# Designing a nanobody against a CobB/CobQ-like glutamine amidotransferase domain

The surface this nanobody covers consists of one face of a helix and the loops beside it, with small alanines and glycines set among longer polar and hydrophobic side chains. It belongs to a CobB/CobQ-like glutamine amidotransferase domain-containing protein from Alphaproteobacteria. All structures and effects described here come from computer prediction, and none has been confirmed by experiment.

Target sequence: MIFLPGGYPELHAAKLSAATTFRASMQAAAAKGVQIYGECGGYMTLGNTLTDADGVSHKMLGLLPLDTSFAKRKLHLGYRTVTAASGPFIGKYAAHEFHYATTTAAKGTPLFAATDAEGNSLGTFGLINGTTCGSFAHLIEML

Starting nanobody: QVQLVESGGGLVQPGRSLRLSCAASGYDLSIFIVAWYRQAPGKQRELVASIAINGITYYADSVKGRFTISRDNGKNTVYLQMNSLKPEDTAVYYCNVLGNGYWGQGTQVTVSS

Co-folded model of the target and the binder:
């Protein structure tokens, strides 16, 4: 399994976009059926494009049909319950979300269904595409 | 079930070219990574090339510089242009989307003098 942890992809978007050896290795791993999970910053790195705070769009890995942006910063903060029927984290998990990104496009199959701490539905959350998946959730524990 | 159909294979002399096509019905290729694989007799299926959702490409070292993968989302089709073909390229060629457990029949490519 390849795990991409959280980070600040918007501060390093040009460097990530130019990292041809990293992109080639990740694309080859995905094509060979290696399990890949991206957490928060790692999730955005797996996507199509990331727009930085200056409004400049950068190509990411192109492994998930996800576009994200920091041009219109919005705080997403809170505890979540996430549930998945497929992927590496089947079941129900306590999770935390903390970032300032907005999702401008997310296509294909969601990874999780999510609820807030009060049990209100937050709809679908994350994406899965073959053996590549990710979400904004920092998974805390299985419930 | 996703059904992908490979076509464009054939018998050619070394140094010649072929263009393979990968078509899908009922399945939007634009939101998936699509890859070409090949399997020679007695060998395991190997990755040849892939194209990411945003158009970034990968090639195995044995084909880099000779093969080009491309996609046409308007036709829901992915292509493999194979130039400067060698006898070692002889195989059944398959396309697939990542994570799909179903394999089509493939298309035979034979490079022989």
């Amino acid at each position: 399994m390849i795990f991409l942890p959280g980070g600040y992809p918007e501060l390093h978007a040009a460097k990530l976009s130019a990292a041809t050896t990293f992109r080639a290795s990740m694309q080859a791993a995905a094509a060979k059926g290696v399990q890949i999970y991206g957490e928060c910053g790692g999730y955005m790195t797996l996507g199509n494009t990331l727009t930085d705070a200056d409004g400049v769009s950068h190509k990411m890995l192109g492994l998930l049909p996800l576009d994200t942006s920091f041009a219109k910063r919005k705080l997403h903060l809170g505890y979540r319950t996430v549930t998945a029927a497929s992927g590496p984290f089947i079941g129900k998990y306590a999770a935390h979300e903390f970032h300032y990104a907005t999702t401008t496009a997310a296509k294909g199959t969601p990874l999780f269904a999510a609820t807030d701490a009060e049990g209100n539905s937050l709809g679908t959350f994350g994406l899965i595409n073959g053996t590549t998946c990710g979400s904004f959730a920092h998974l805390i524990e299985m419930l | 079930q996703v059904q992908l159909v490979e076509s464009g294979g054939g018998l050619v002399q070394p140094g010649r070219s072929l263009r393979l096509s990968c078509a899908a019905s009922g399945y939007d290729l634009s939101i998936f990574i699509v890859a070409w694989y090949r399997q020679a007799p007695g060998k395991q299926r190997e990755l040849v090339a892939s194209i990411a959702i945003n158009g970034i490409t990968y090639y195995a070292d044995s084909v880099k510089g000779r093969f080009t993968i491309s996609r046409d989302n308007g036709k829901n089709t992915v292509y493999l242009q194979m130039n400067s073909l060698k006898p070692e390229d002889t195989a059944v060629y398959y396309c697939n989307v990542l994570g799909n457990g179903y394999w089509g029949q493939g298309t035979q490519v034979t490079v022989s003098s």

Residues are numbered sequentially along each chain, without an antibody numbering scheme. Every change is made in the binder, and each mutant is compared with the parent, the best design up to that point.

## 1. Ile33→Phe

Q: What does an aromatic ring do at this CDR1 position?

A: Ile33→Phe is expected to enhance affinity. Isoleucine rests against target Leu63, while phenylalanine also reaches Gln27 and Ala31 on the target helix. The wider coverage seems to outweigh the loss of binder Ser50's hydrogen bond and Tyr58's contact, both with target Gln27. This mutant becomes the parent.

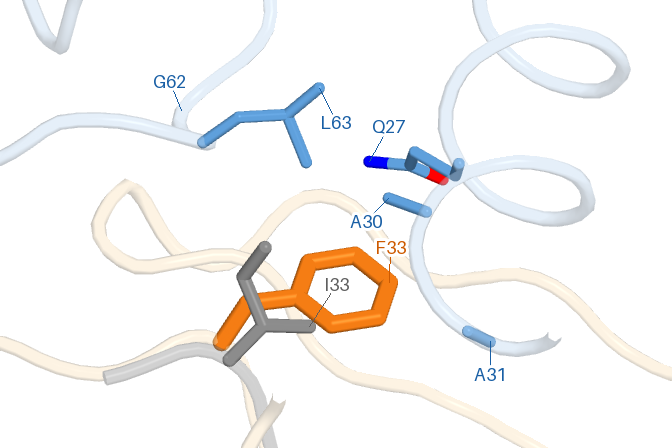
Ile33→Phe near target Gln27, Ala31 and Leu63, with the old side chain gray, the new one orange and target residues blue. In every panel, a dashed line is a polar contact in that particular model; the text counts only contacts that most of the models share.

## 2. Asn54→Gln

Q: What happens when this CDR2 amide is lengthened by one carbon?

A: Asn54→Gln leaves predicted affinity about the same. Asparagine hydrogen-bonds to the backbone of target Asn48 and Met60. Glutamine keeps the Met60 bond, trades Asn48 for Leu61 and lies against target Lys59 and Gly62, although the backbone bonds made by position 54 and some packing elsewhere disappear. Either amide apparently suits this exposed target backbone. The parent keeps Asn54.

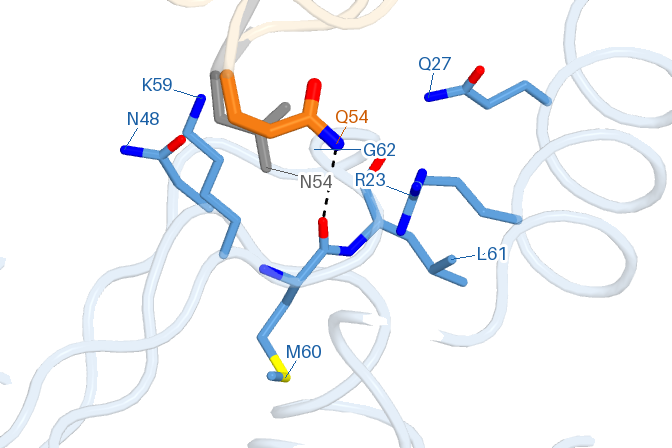
Asn54→Gln beside target Asn48, Lys59, Met60, Leu61 and Gly62.

## 3. Gly99→Ile

Q: How does a branched side chain fare in place of this CDR3 glycine?

A: The predicted effect of Gly99→Ile is positive, and the change is carried forward. Glycine only grazes target Gly130 and Thr131, and isoleucine only grazes Gly130, so direct contact does not explain the gain. Meanwhile, contact with target Ala30 passes from binder Leu98 to Phe33. A less flexible CDR3 is one possible cause.

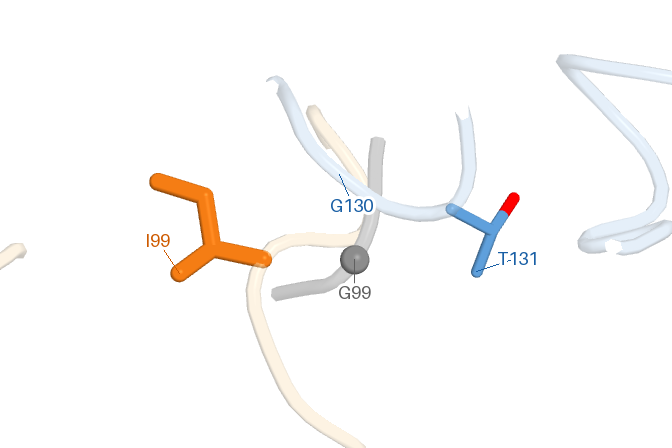
Ile replacing Gly99 near target Gly130 and Thr131.

## 4. Leu98→Gly

Q: What follows from removing the neighboring CDR3 side chain?

A: Leu98→Gly is expected to reduce affinity sharply. Leucine covers target Ala31, whereas glycine makes no lasting contact with the target. The change probably uncovers a hydrophobic spot on the helix and may also loosen the loop. Leu98 stays.

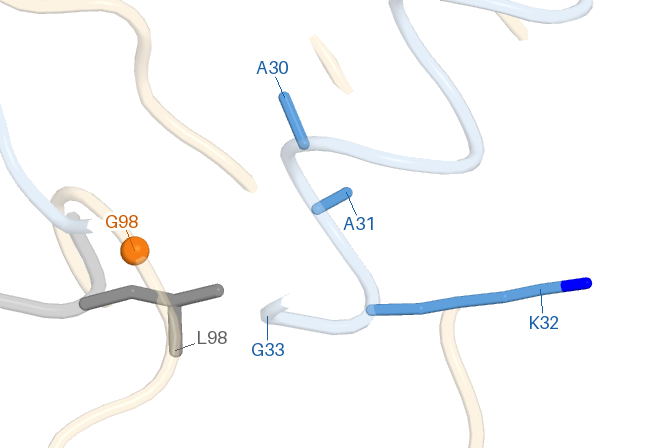
Leu98→Gly next to target Ala30, Ala31, Lys32 and Gly33.

## 5. Ile56→Phe

Q: How does a ring compare with isoleucine at this CDR2 position?

A: Ile56→Phe has a positive predicted effect. Both residues lie against target Arg23 and Lys59 and use their backbone to hydrogen-bond with target Gln27. With the partners unchanged, the reason is uncertain, though a flat ring may fit these long, basic side chains more closely. Phe56 joins the parent.

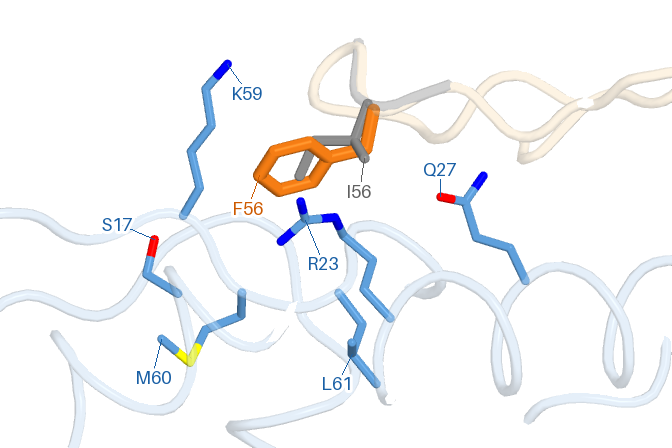
Ile56→Phe among target Arg23, Gln27 and Lys59.

## 6. Leu98→Gly

Q: How does glycine at 98 behave in the parent that carries Phe56?

A: The predicted effect of Leu98→Gly is again strongly negative. Contact with target Ala31 gives way to a faint approach to target Asn129 and Gly130, and the backbone of binder Ile31 loses its hydrogen bond to Asn129. The result in two backgrounds suggests that this position needs a side chain. The parent is unchanged.

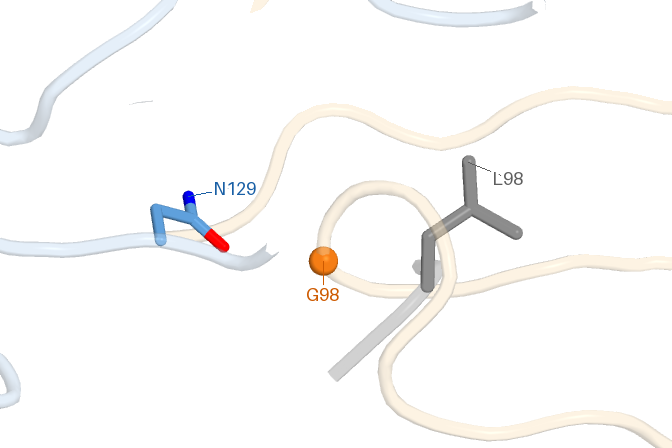
Leu98→Gly with target Asn129, the old binder being superimposed on the new pose.

## 7. Ile99→Val

Q: Does shortening this CDR3 side chain by one carbon matter?

A: Little difference in affinity is predicted for Ile99→Val. Like isoleucine, valine just brushes target Gly130. Both branch close to the backbone, which fits the idea that position 99 acts through loop shape without proving it. Ile99 remains.

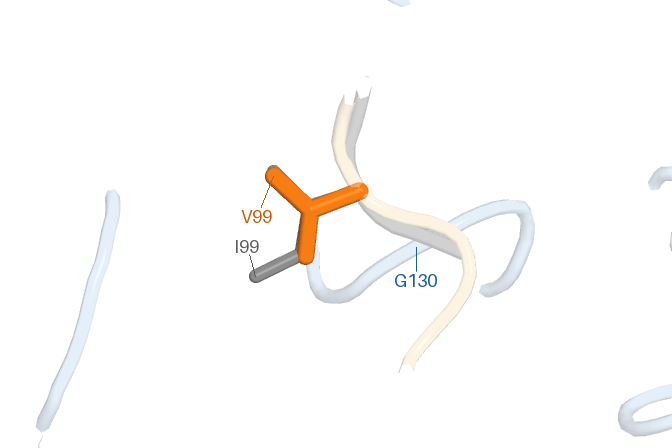
Ile99→Val near target Gly130.

## 8. Ala52→Phe

Q: What does a large side chain do in place of this CDR2 alanine?

A: Ala52→Phe is expected to reduce affinity greatly. Alanine sits against target Gly62. The ring adds target Gln27 and Leu63, and binder Ile53 and Asn54 gain loop contacts. However, binder Phe33 loses its packing with target Gln27 and Ala31, and binder Tyr37 its packing with Ala31. The extra bulk seems to displace neighbors from the helix, so Ala52 is kept.

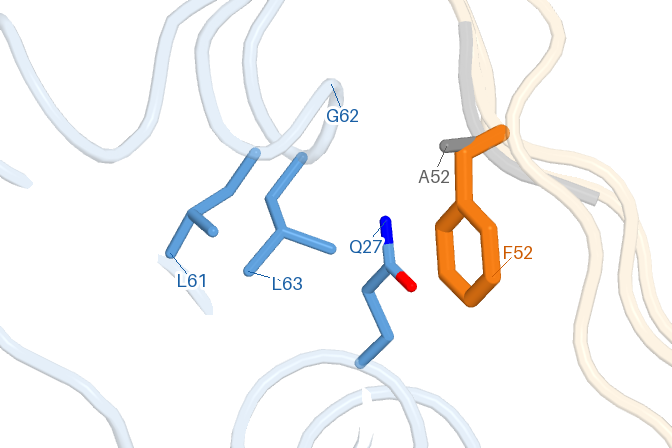
Ala52→Phe facing target Gln27, Gly62 and Leu63.

## 9. Phe33→Leu

Q: How does leucine compare with the ring at CDR1 position 33?

A: Phe33→Leu is expected to enhance affinity and gives the new parent. Leucine keeps target Gln27 and Ala31 while giving up Ala30 and Leu63. Elsewhere, binder Ser50 gains a backbone hydrogen bond to target Gln27, framework Leu47 reaches target Lys32, and binder Asn54 shifts its packing from target Lys59 to Gly62. The smaller residue may let its neighbors settle closer to the helix.

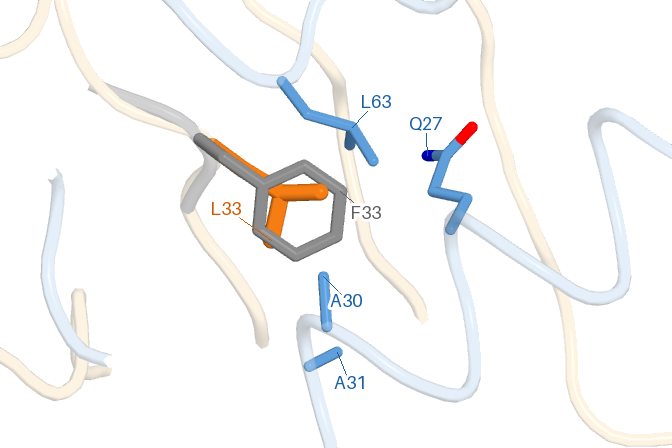
Phe33→Leu beside target Gln27, Ala30, Ala31 and Leu63.

## 10. Leu98→Arg

Q: What is the effect of a long, charged side chain at CDR3 position 98?

A: For Leu98→Arg, the predicted effect is roughly neutral. Arginine still covers target Ala31, hydrogen-bonds to its backbone and extends to target Lys32 and Gly33. Its carbon chain plausibly stands in for leucine, as glycine cannot, but the added contacts bring no clear predicted gain. The parent retains Leu98.

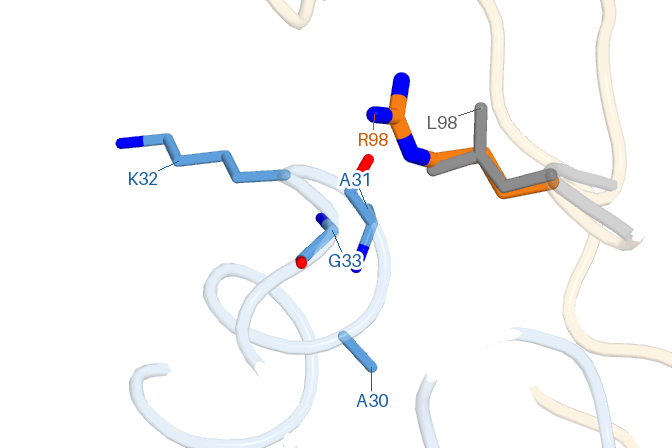
Leu98→Arg alongside target Ala31, Lys32 and Gly33.

## 11. Leu33→Ile

Q: Does the branch point matter at CDR1 position 33?

A: Leu33→Ile has a negative predicted effect. Leucine fits against target Gln27 and Ala31, while isoleucine only skims target Gln27, Ala30, Leu63 and Asn129. Binder Asn54 regains contact with target Lys59, evidently without making up the loss. Since the two side chains are isomers, shape is the likely cause. Leu33 stays.

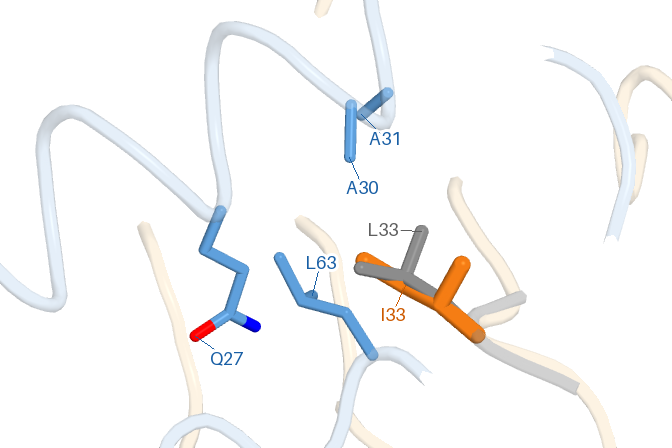
Leu33→Ile near target Gln27, Ala30, Ala31 and Leu63.

## 12. Phe56→Glu

Q: How does a negative charge fare at CDR2 position 56?

A: Predicted affinity is essentially unchanged by Phe56→Glu. Glutamate keeps the contact with target Arg23 and the backbone bond to target Gln27, and adds a salt bridge to Arg23. It loses target Lys59, as does the backbone of binder Asn54, and a backbone bond to Gln27 moves from binder Ser50 to Tyr58. Charge pairing seems to offset the lost ring packing. Phe56 is retained.

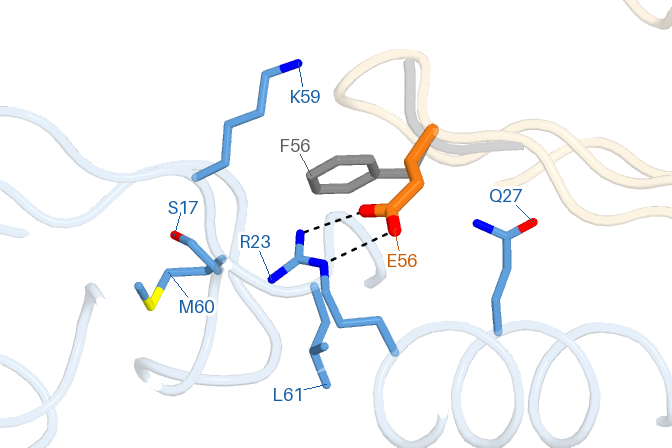
Phe56→Glu with target Arg23, Gln27 and Lys59.

## 13. Asn54→Leu

Q: What happens when this CDR2 amide becomes a hydrocarbon of similar size?

A: A large drop in affinity is predicted for Asn54→Leu. Leucine touches target Asn48, Lys59 and Gly62, but the hydrogen bonds to target Lys59 and Met60 vanish. Binder Ile53 gains a contact, while Leu47, Ala52 and Tyr58 lose packing. Leaving the target backbone without a polar partner is probably costly, and the parent keeps Asn54.

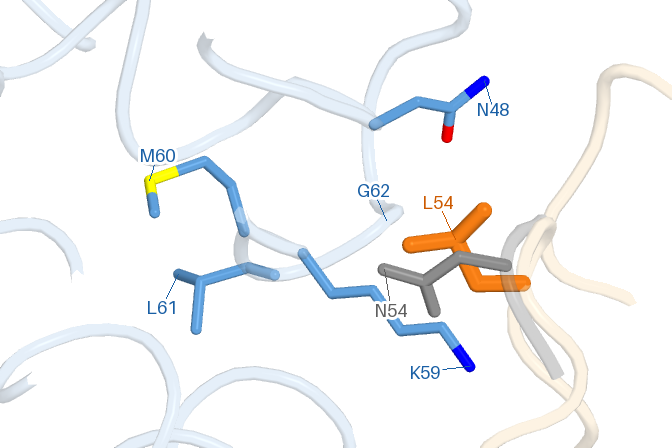
Asn54→Leu against target Asn48, Lys59, Met60 and Gly62.

## 14. Phe56→Arg

Q: How does a positive charge fare at CDR2 position 56?

A: Phe56→Arg is expected to reduce affinity severely. The mutant cannot be placed reliably on the target, so its contacts are unknown. Phenylalanine lies against target Arg23 and Lys59, making charge repulsion a reasonable inference, especially as glutamate is tolerated. The change is discarded.

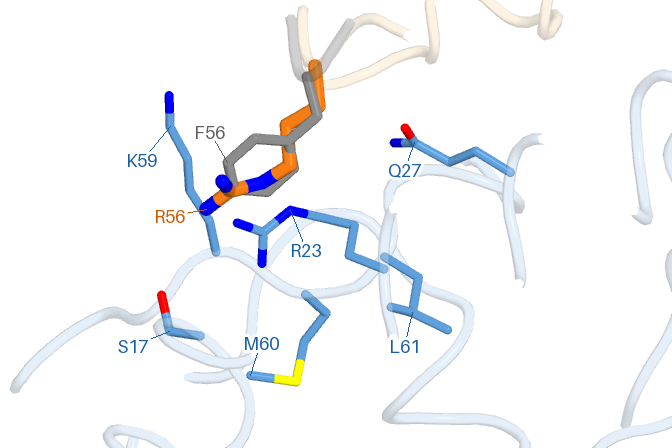
Phe56→Arg in the vicinity of target Arg23, Gln27 and Lys59.

## 15. Tyr58→Arg

Q: What does arginine do in place of this CDR2 tyrosine?

A: The predicted effect of Tyr58→Arg is strongly negative. Tyrosine lies across target Ala24, Gln27 and Ala28, where small side chains leave room for a ring. The mutant yields no trustworthy binding geometry, so the loss of that ring cannot be separated from the arrival of a charge. Tyr58 remains.

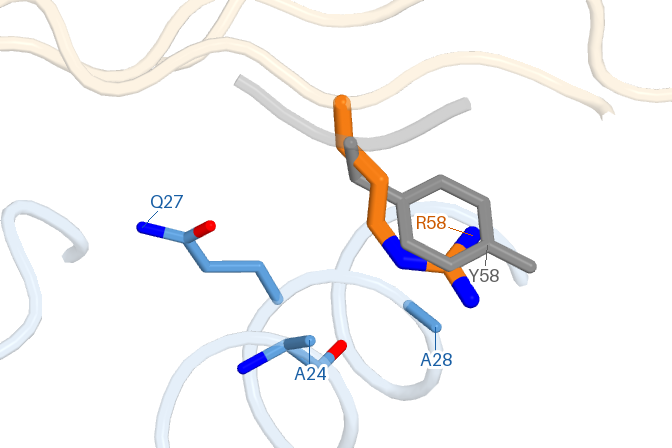
Tyr58→Arg by target Ala24, Gln27 and Ala28.

## 16. Leu33→Tyr

Q: How does a ring bearing a hydroxyl behave at CDR1 position 33?

A: Leu33→Tyr is expected to reduce affinity. Tyrosine contacts target Ala30 and Leu63 instead of Gln27 and Ala31, and binder Ser50 loses its hydrogen bonds to target Gln27. As with phenylalanine, the ring appears to interfere with Ser50 in a way that leucine does not. The parent keeps Leu33.

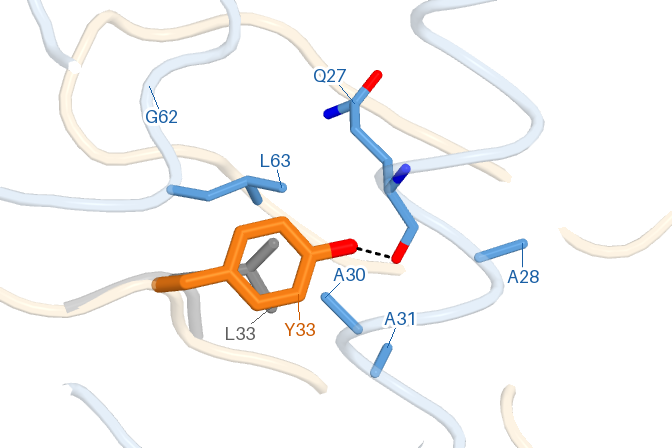
Leu33→Tyr among target Gln27, Ala30, Ala31 and Leu63.

## 17. Asn54→Val

Q: What does a small, branched hydrophobe do at CDR2 position 54?

A: Asn54→Val has a negative predicted effect, though a milder one than leucine. Valine touches target Asn48 and Gly62, and binder Ile53 also gains Asn48, but the hydrogen bonds to target Lys59 and Met60 are lost. Both amides bond to the Met60 backbone and neither hydrophobe does, which suggests that this bond matters. Asn54 stays.

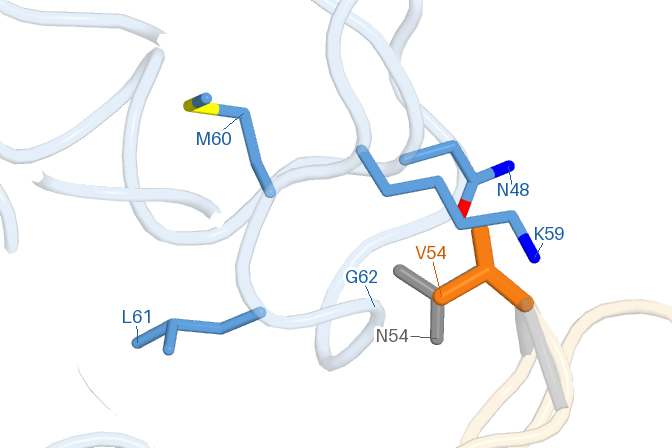
Asn54→Val near target Asn48, Lys59, Met60 and Gly62.

## What the target wants

The best design is Ile33→Leu + Ile56→Phe + Gly99→Ile. It has a confidently modelled interface and is expected to bind much more strongly than the starting nanobody.

Final nanobody: QVQLVESGGGLVQPGRSLRLSCAASGYDLSIFLVAWYRQAPGKQRELVASIAINGFTYYADSVKGRFTISRDNGKNTVYLQMNSLKPEDTAVYYCNVLINGYWGQGTQVTVSS

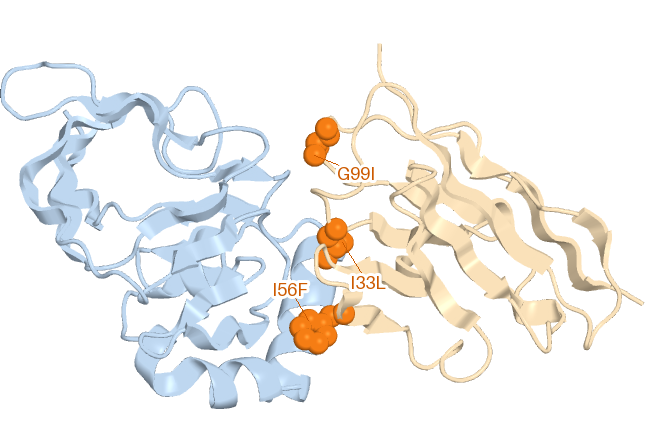
The whole final complex, with the target pale blue, the binder pale orange and the side chains that differ from the start as orange spheres.

Along the target helix, the predictions favor close coverage of the alanines and Gln27. Leucine is the best residue tried at binder position 33, where isoleucine and the aromatic rings do less well. Position 98 needs a side chain that covers target Ala31, with leucine or arginine serving, and Tyr58 is worth keeping over target Ala24 and Ala28.

Beside the helix, the predictions favor small Ala52 against target Gly62 and an amide at binder position 54 to bond with the backbone of target Met60. Position 56 does best with phenylalanine or glutamate next to target Arg23. Isoleucine or valine suits position 99, despite making little direct contact.

Other binder residues support the modelled interface but are untested. Tyr37, Leu47 and Ser50 engage the target helix, Ile53 lies along the target loop from Gly62 to Pro65, and Ile31 and Phe32 meet target Asn129.

The predictions argue against glycine at 98, a bulky ring at 52, hydrophobic replacements at 54, and arginine at 56 or 58. Extra contacts at one position appear to be worth little if they pull its neighbors off the helix.